The starting design is a nanobody modelled against a DUF4326 domain-containing protein from Mycobacterium avium complex. Every structure and binding effect described here is computed, and none is measured.

Target: MPERIQRRRVKGFVMPVEAIYVGRPTIFGNPWKVKHGFEVDGPGLYFLGDGYHDADDIDTAHQFAADLYREWLEQGSNSRALACRRIDETAVDRDALDRRRRRILGQLPSLRGRDLACWCPPGLACHGDVLLELANQEVSIGGL

Starting nanobody: EVQLVESGGGLVQAGGSLRLSCVASGITDSSSQMAWYRQPPGNERDWVATIAPGLVMYADSVKGRFTVSRDNAKNTLYLQMNSLEPEDTATYYCWDAKRDIWGQGTLVTVSS

Predicted starting complex, target first:
């Protein structure tokens, strides 16, 4: 079973040869990131709560970032973070995000059966979990 | 200490070809995952191609025209660029996933 692997910057860590790193700066990286433990930042969050979202704890923050990632991949510009048309008045480029989304979805077959590496600790939700699930599904995601 | 050095950029006419190289110096083992990115003038750095064992991926805009490959004996990553278009004008960077490092870039200019 393919797994999510934590990449670590510690002496002696070696990323498995067959794992694919899916964090930044790869196209797979999550546009929504956890900052300062509980803060989630990323495109469109100004219109959900003053430019970012403060969670109650670190688990909730990571789950929220992963949920935004999943929604973006599944719903595109209709996802909760990106649906507000006021985003077009900001520096956020919704068309670029949609092009990146389409590239990610088109590459899911290439990730099938591969372990995926990111920086997130094993006990916290991660966009890598979303990619792992989507890449290993038997059924195409909704015309996706 | 590992450094990445790109080369092979230059001025080329539309429809032409170039081959970019990225040499990894100071390396004792090959990275499993490497990629090419490009930054058009006045724009953000954009993904071009990725190579890893058993996996090669291309941006839609270059698929069929560009080929990424590598020679592990020479610690060199290549990007063969065919049927070049003015929109391919950019500084091209290589990236090593294992070490999270970038080269300094090589400029490609495609004229009409």
């Amino acid at each position: 079973m393919p797994e999510r692997i934590q990449r670590r910057r510690v002496k002696g860590f070696v990323m498995p040869v067959e794992a694919i790193y899916v964090g930044r700066p790869t196209i797979f990286g999550n546009p929504w990131k956890v900052k300062h433990g509980f803060e989630v930042d990323g495109p469109g969050l100004y219109f959900l709560g003053d430019g970012y979202h403060d969670a109650d704890d670190i688990d909730t923050a990571h789950q929220f970032a992963a949920d935004l990632y999943r929604e973006w991949l599944e719903q595109g510009s209709n996802s909760r973070a990106l649906a507000c048309r006021r985003i077009d008045e900001t520096a956020v480029d919704r068309d670029a995000l949609d092009r990146r989304r389409r590239r990610i979805l088109g590459q899911l077959p290439s990730l099938r059966g591969r372990d995926l590496a990111c920086w997130c600790p094993p006990g916290l939700a991660c966009h890598g979990d979303v990619l792992l699930e989507l890449a290993n599904q038997e059924v195409s995601i909704g015309g996706l | 200490e590992v450094q990445l050095v790109e080369s092979g950029g230059g001025l080329v006419q539309a429809g032409g070809s170039l081959r970019l190289s990225c040499v990894a110096s100071g390396i004792t083992d090959s990275s499993s995952q490497m990629a090419w990115y490009r930054q058009p003038p006045g724009n953000e750095r954009d993904w071009v191609a990725t190579i890893a064992p058993g996996l090669v991926m291309y941006a839609d805009s270059v698929k069929g025209r560009f080929t990424v490959s590598r020679d592990n004996a020479k610690n060199t990553l290549y990007l063969q660029m065919n049927s070049l278009e003015p929109e391919d004008t950019a500084t091209y960077y290589c990236w090593d996933a294992k070490r999270d490092i970038w080269g300094q870039g090589t400029l490609v200019t495609v004229s009409s």

Numbering is sequential along each chain, not by an antibody scheme. The binder rests mainly on target loops. In CDR1, S32 lies against target V17, and Q33 packs on Y21 and hydrogen-bonds to its backbone. In CDR2, P53 makes a backbone hydrogen bond to target R114, L55 contacts I20 and S110, and M57 contacts F28 and Q107. In CDR3, W95 covers target Y21, P25 and T26, the backbones of A97 and K98 bond to R7, and D100 forms a salt bridge with R9. Framework residues Y37 and W102 meet target P25, while W47 lies against I27 and R103.

The Y58Q mutant is predicted to bind the target less well than the starting design. Binder Y58, in CDR2, has no stable target contact, and the mutant cannot be placed with confidence. The contacts do not explain the loss, although the aromatic ring may support the binder's own structure.

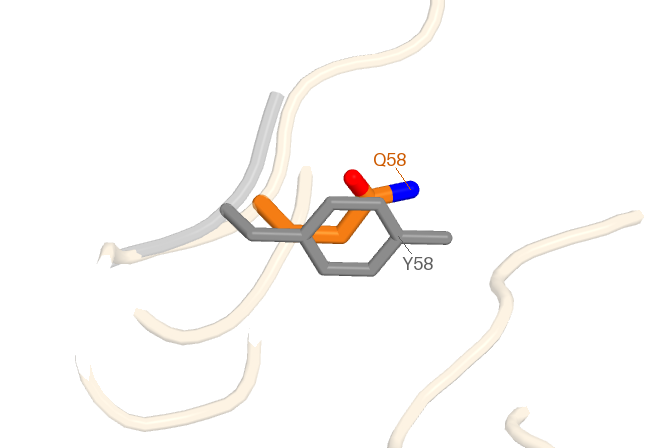
Binder Y58Q, with the old side chain gray and the new one orange; target residues, blue in the close-ups, are too distant to appear here. Dashes in these pictures mark polar contacts in a single prediction; some don't hold up in repeat predictions, and the text doesn't count them.

Incorporating L55R is predicted to reduce affinity sharply. The binder's leucine lies against target I20 and S110, whereas arginine yields no reliable pose. A long, charged side chain plausibly suits this partly nonpolar site poorly, especially with target R114 nearby.

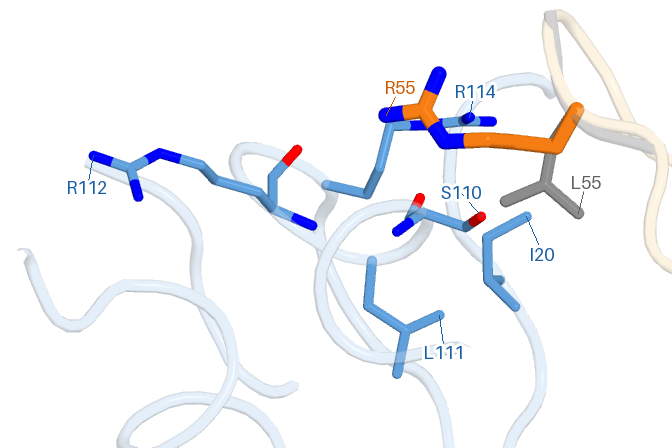
Binder L55R, overlaid on the earlier pose, with target I20, S110, L111, R112 and R114.

The computed consequence of A59T is strengthened binding. Both alanine and threonine at this CDR2 position only graze target R103. Threonine adds a hydroxyl that could accept a hydrogen bond from arginine, but the contacts at this stage show no clear cause. This mutant becomes the incumbent, the design on which further replacements are made and against which they are judged.

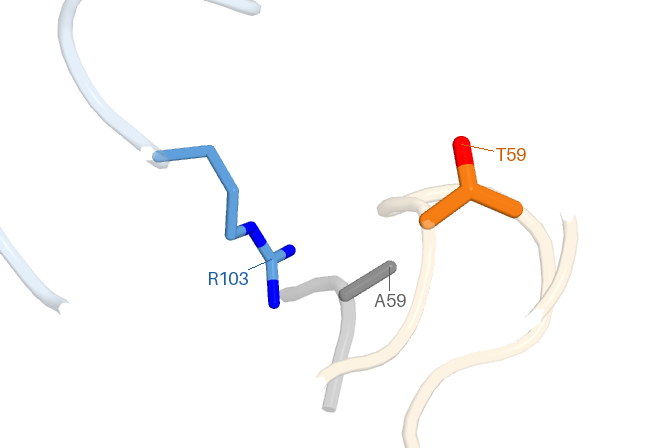
Binder A59T beside target R103.

With A52L, the binder ranks far above the incumbent in predicted binding. Alanine scarcely reaches target I20, while leucine packs against it. Other CDR2 residues gain contacts too: P53 with target V17, L55 with R114, and M57 with S110. The larger hydrophobic side chain appears to fill a gap and seat the whole loop more closely. A52L is carried forward.

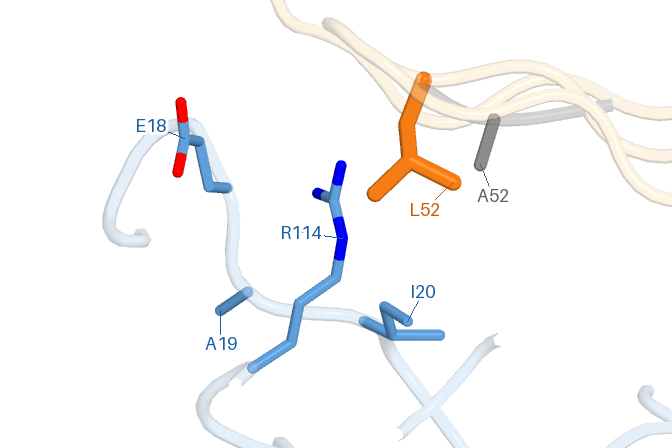
Binder A52L with target E18, A19, I20 and R114.

The M57T mutant is expected to bind much more weakly. Binder M57 spans target F28 and the helical residues Q107 and S110, and with threonine no dependable pose emerges. A short, polar side chain presumably cannot reproduce the reach and nonpolar surface of methionine.

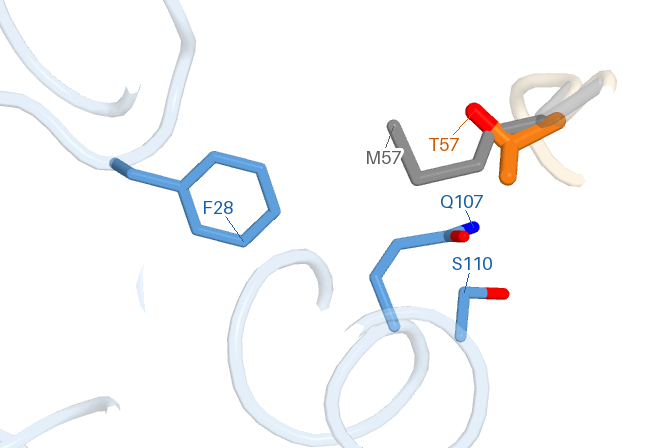
Binder M57T, superimposed on the earlier pose, with target F28, Q107 and S110.

Incorporating R99P is expected to cut affinity substantially. Binder R99, in CDR3, only brushes target R7, and proline makes no lasting contact. Neighbouring K98 also loses its backbone hydrogen bond to R7, which suggests that proline's constrained backbone distorts the loop.

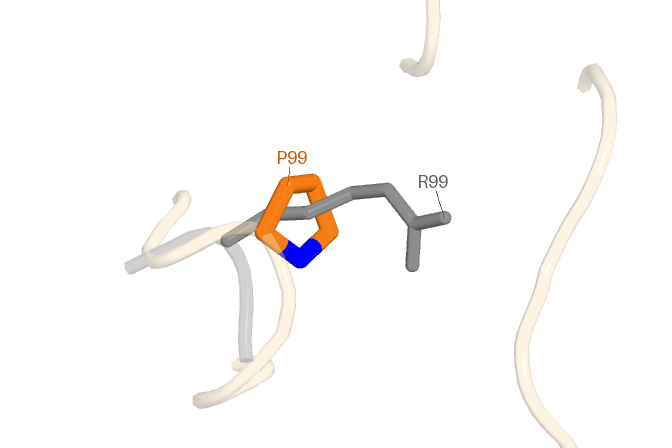
Binder R99P, with no target residue near enough to be drawn.

The modelled consequence of L55N together with D100W is weakened binding. Binder N55 exchanges leucine's packing on target S110 and R114 for hydrogen bonds to Q107 and S110. D100, by now only in marginal contact with target R7, R9 and P25, gives way to a tryptophan lying against R7, Y21, P25 and W119.

The pose shifts. Binder Y37, P53 and M57 gain packing on target P25, R114 and I27, respectively. However, P53 loses its V17 contact and its backbone bond to R114, and framework D46 loses a salt bridge that the incumbent makes with target R103. These losses may outweigh the gains, but neither replacement can be blamed alone.

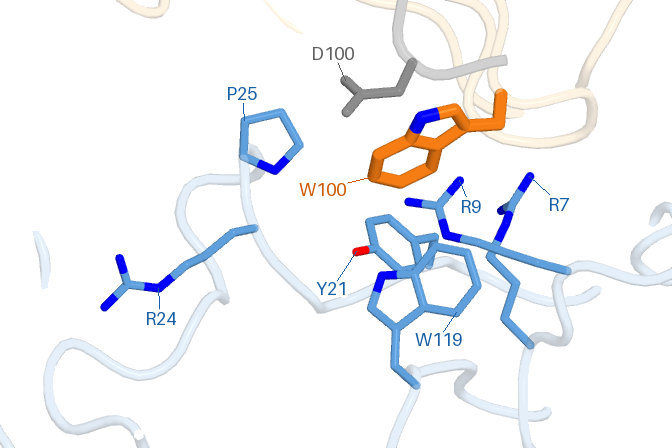
Binder D100W with target R7, R9, Y21, R24, P25 and W119.

With G54M and D100R, the binder is predicted to rank far below the incumbent. Binder G54, in CDR2, lightly touches target R114, D100 sits at the edge of R7, R9 and P25, and the double mutant has no trustworthy pose. Repulsion between R100 and the target arginines is plausible, but its effect cannot be separated from that of losing the flexible glycine.

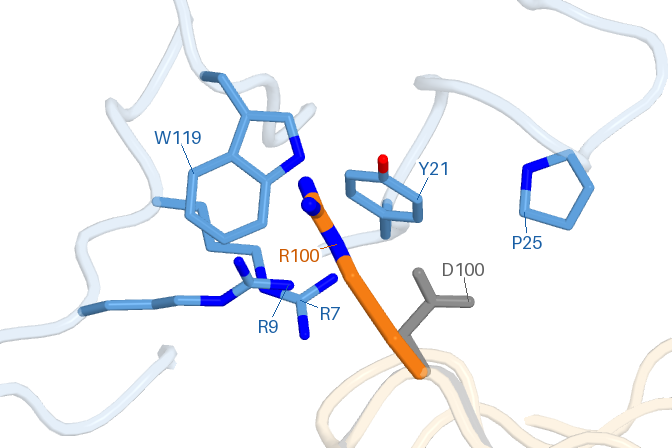
Binder D100R, laid onto the earlier pose, with target R7, R9, Y21, P25 and W119.

The mutant combining R99Y and D100E is predicted to bind better. Binder Y99, like the arginine before it, only skims target R7. E100 turns aspartate's marginal contacts into packing on target R7 and W119 and a salt bridge with R9. Glutamate's extra methylene may supply the necessary reach, and removing R99 may ease repulsion, but the two effects are not isolated. Both replacements join the incumbent.

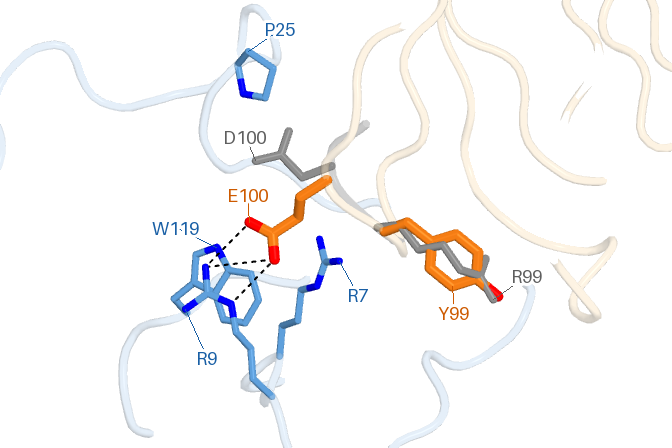
Binder D100E and R99Y with target R7, R9, P25 and W119.

Incorporating W95I is predicted to lower affinity greatly. The binder's tryptophan covers target Y21, P25 and T26, and isoleucine leaves the pose unresolved. Hydrophobicity alone seems insufficient here, since a small branched side chain cannot match the broad indole face.

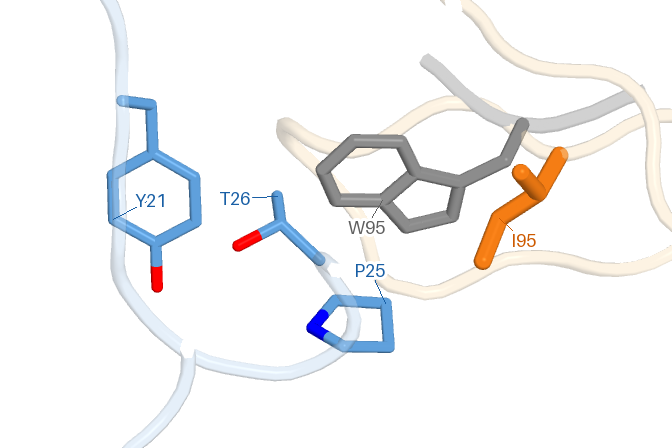
Binder W95I with target Y21, P25 and T26.

The expected consequence of W95F is markedly weakened binding. Phenylalanine retains the contact with target P25 but not those with Y21 and T26, and binder E100 no longer packs on W119. Taken with the isoleucine result, this suggests that the site needs the full extent of tryptophan and not merely an aromatic ring.

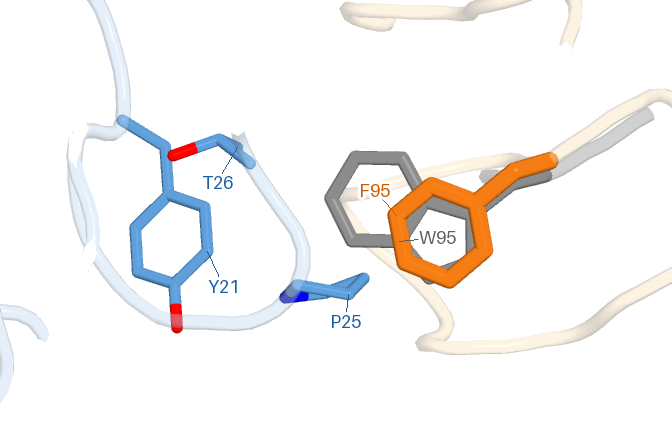
Binder W95F with target Y21, P25 and T26.

With L55W, the binder ranks far beneath the incumbent in computed affinity. Tryptophan keeps leucine's contacts with target S110 and R114, adds I20 and L111, and hydrogen-bonds to Q107. Binder W47 also gains packing on R103. Yet P53 loses target V17, M57 loses S110, and Y58 loses a backbone hydrogen bond to Q107 present in the incumbent. The bulky ring appears to make its own contacts at the expense of its CDR2 neighbours.

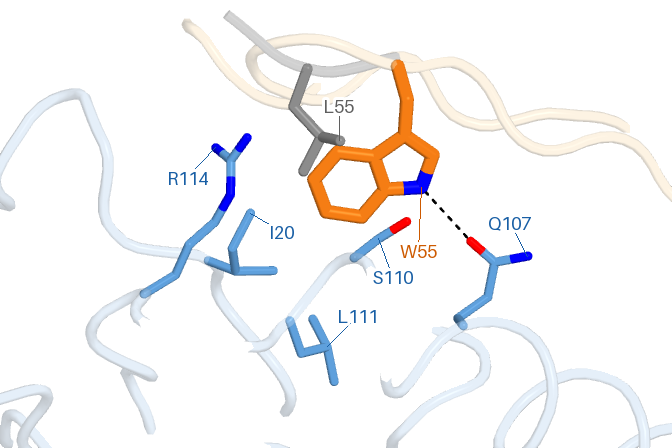
Binder L55W with target I20, Q107, S110, L111 and R114.

The mutant pairing L55W with M57N is expected to bind far worse than the incumbent. Binder W55 adds target I20 to leucine's packing partners and hydrogen-bonds to the side chain and backbone of S110. N57 bonds to Q107 and S110 and packs on Q107, but lacks methionine's contact with F28. The backbone bond from binder Y58 to Q107 is again lost. The new polar contacts do not rescue L55W, and because that replacement fares poorly alone, the cost of M57N is uncertain.

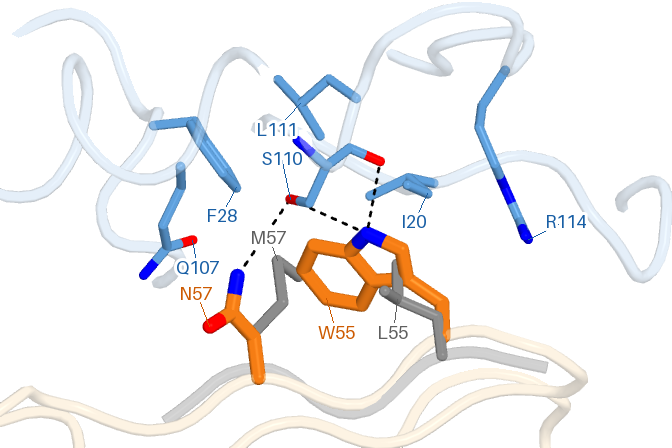
Binder L55W and M57N with target I20, F28, Q107, S110, L111 and R114.

Incorporating G54L is predicted to reduce affinity. Where glycine only grazes target R114, leucine makes a backbone hydrogen bond to it, but binder P53 loses its own. The bond moves along the loop with no packing gained, perhaps reflecting a less favourable backbone arrangement.

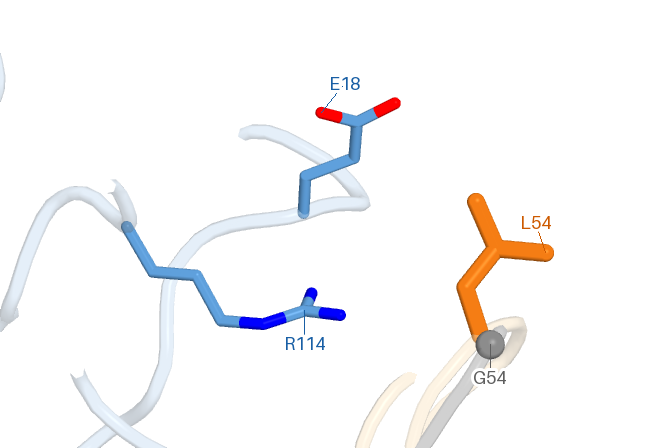
Binder G54L with target E18 and R114.

The computed consequence of G54R is preserved binding. In place of glycine's slight contact with target R114, arginine forms a salt bridge with E18. The position can therefore accept a large side chain, and the charge pair may just offset a cost of replacing glycine. The incumbent is retained.

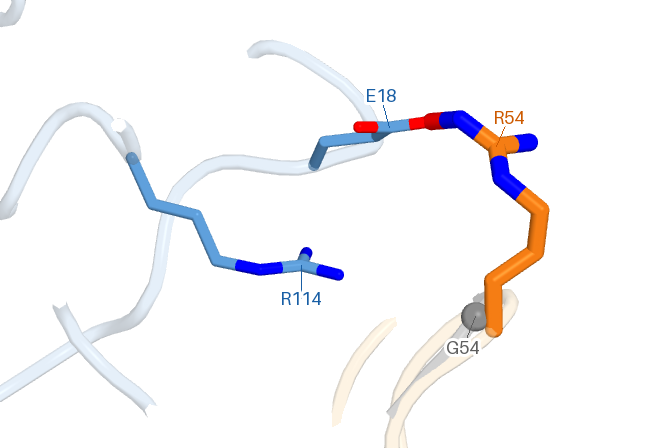
Binder G54R with target E18 and R114.

The best design overall carries A52L, A59T, R99Y and D100E, and is predicted to bind far better than the start. Its interface is modelled with confidence and includes a hydrogen bond from binder T59 to target R103.

Final nanobody: EVQLVESGGGLVQAGGSLRLSCVASGITDSSSQMAWYRQPPGNERDWVATILPGLVMYTDSVKGRFTVSRDNAKNTLYLQMNSLEPEDTATYYCWDAKYEIWGQGTLVTVSS

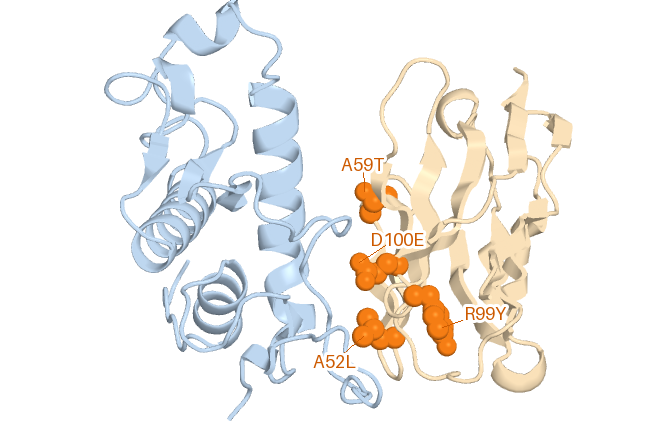
The final complex, with the target pale blue, the binder pale orange and side chains that differ from the start as orange spheres.

For this target, the predictions favour close, well-sized hydrophobic packing from CDR2: leucine at binder position 52 against target I20, leucine at 55 against S110 and R114, and methionine at 57 reaching F28. Threonine is preferred to alanine at 59, beside target R103, and tyrosine to glutamine at 58. In CDR3, they favour tryptophan at 95 over target Y21, P25 and T26, and glutamate at 100 facing R7 and R9, tested only together with tyrosine at 99. They disfavour smaller side chains at 95, threonine at 57, arginine or tryptophan at 55, leucine at 54 and proline at 99. Added contacts generally fail to improve predicted binding when they displace the backbone hydrogen bonds to target R114 or Q107.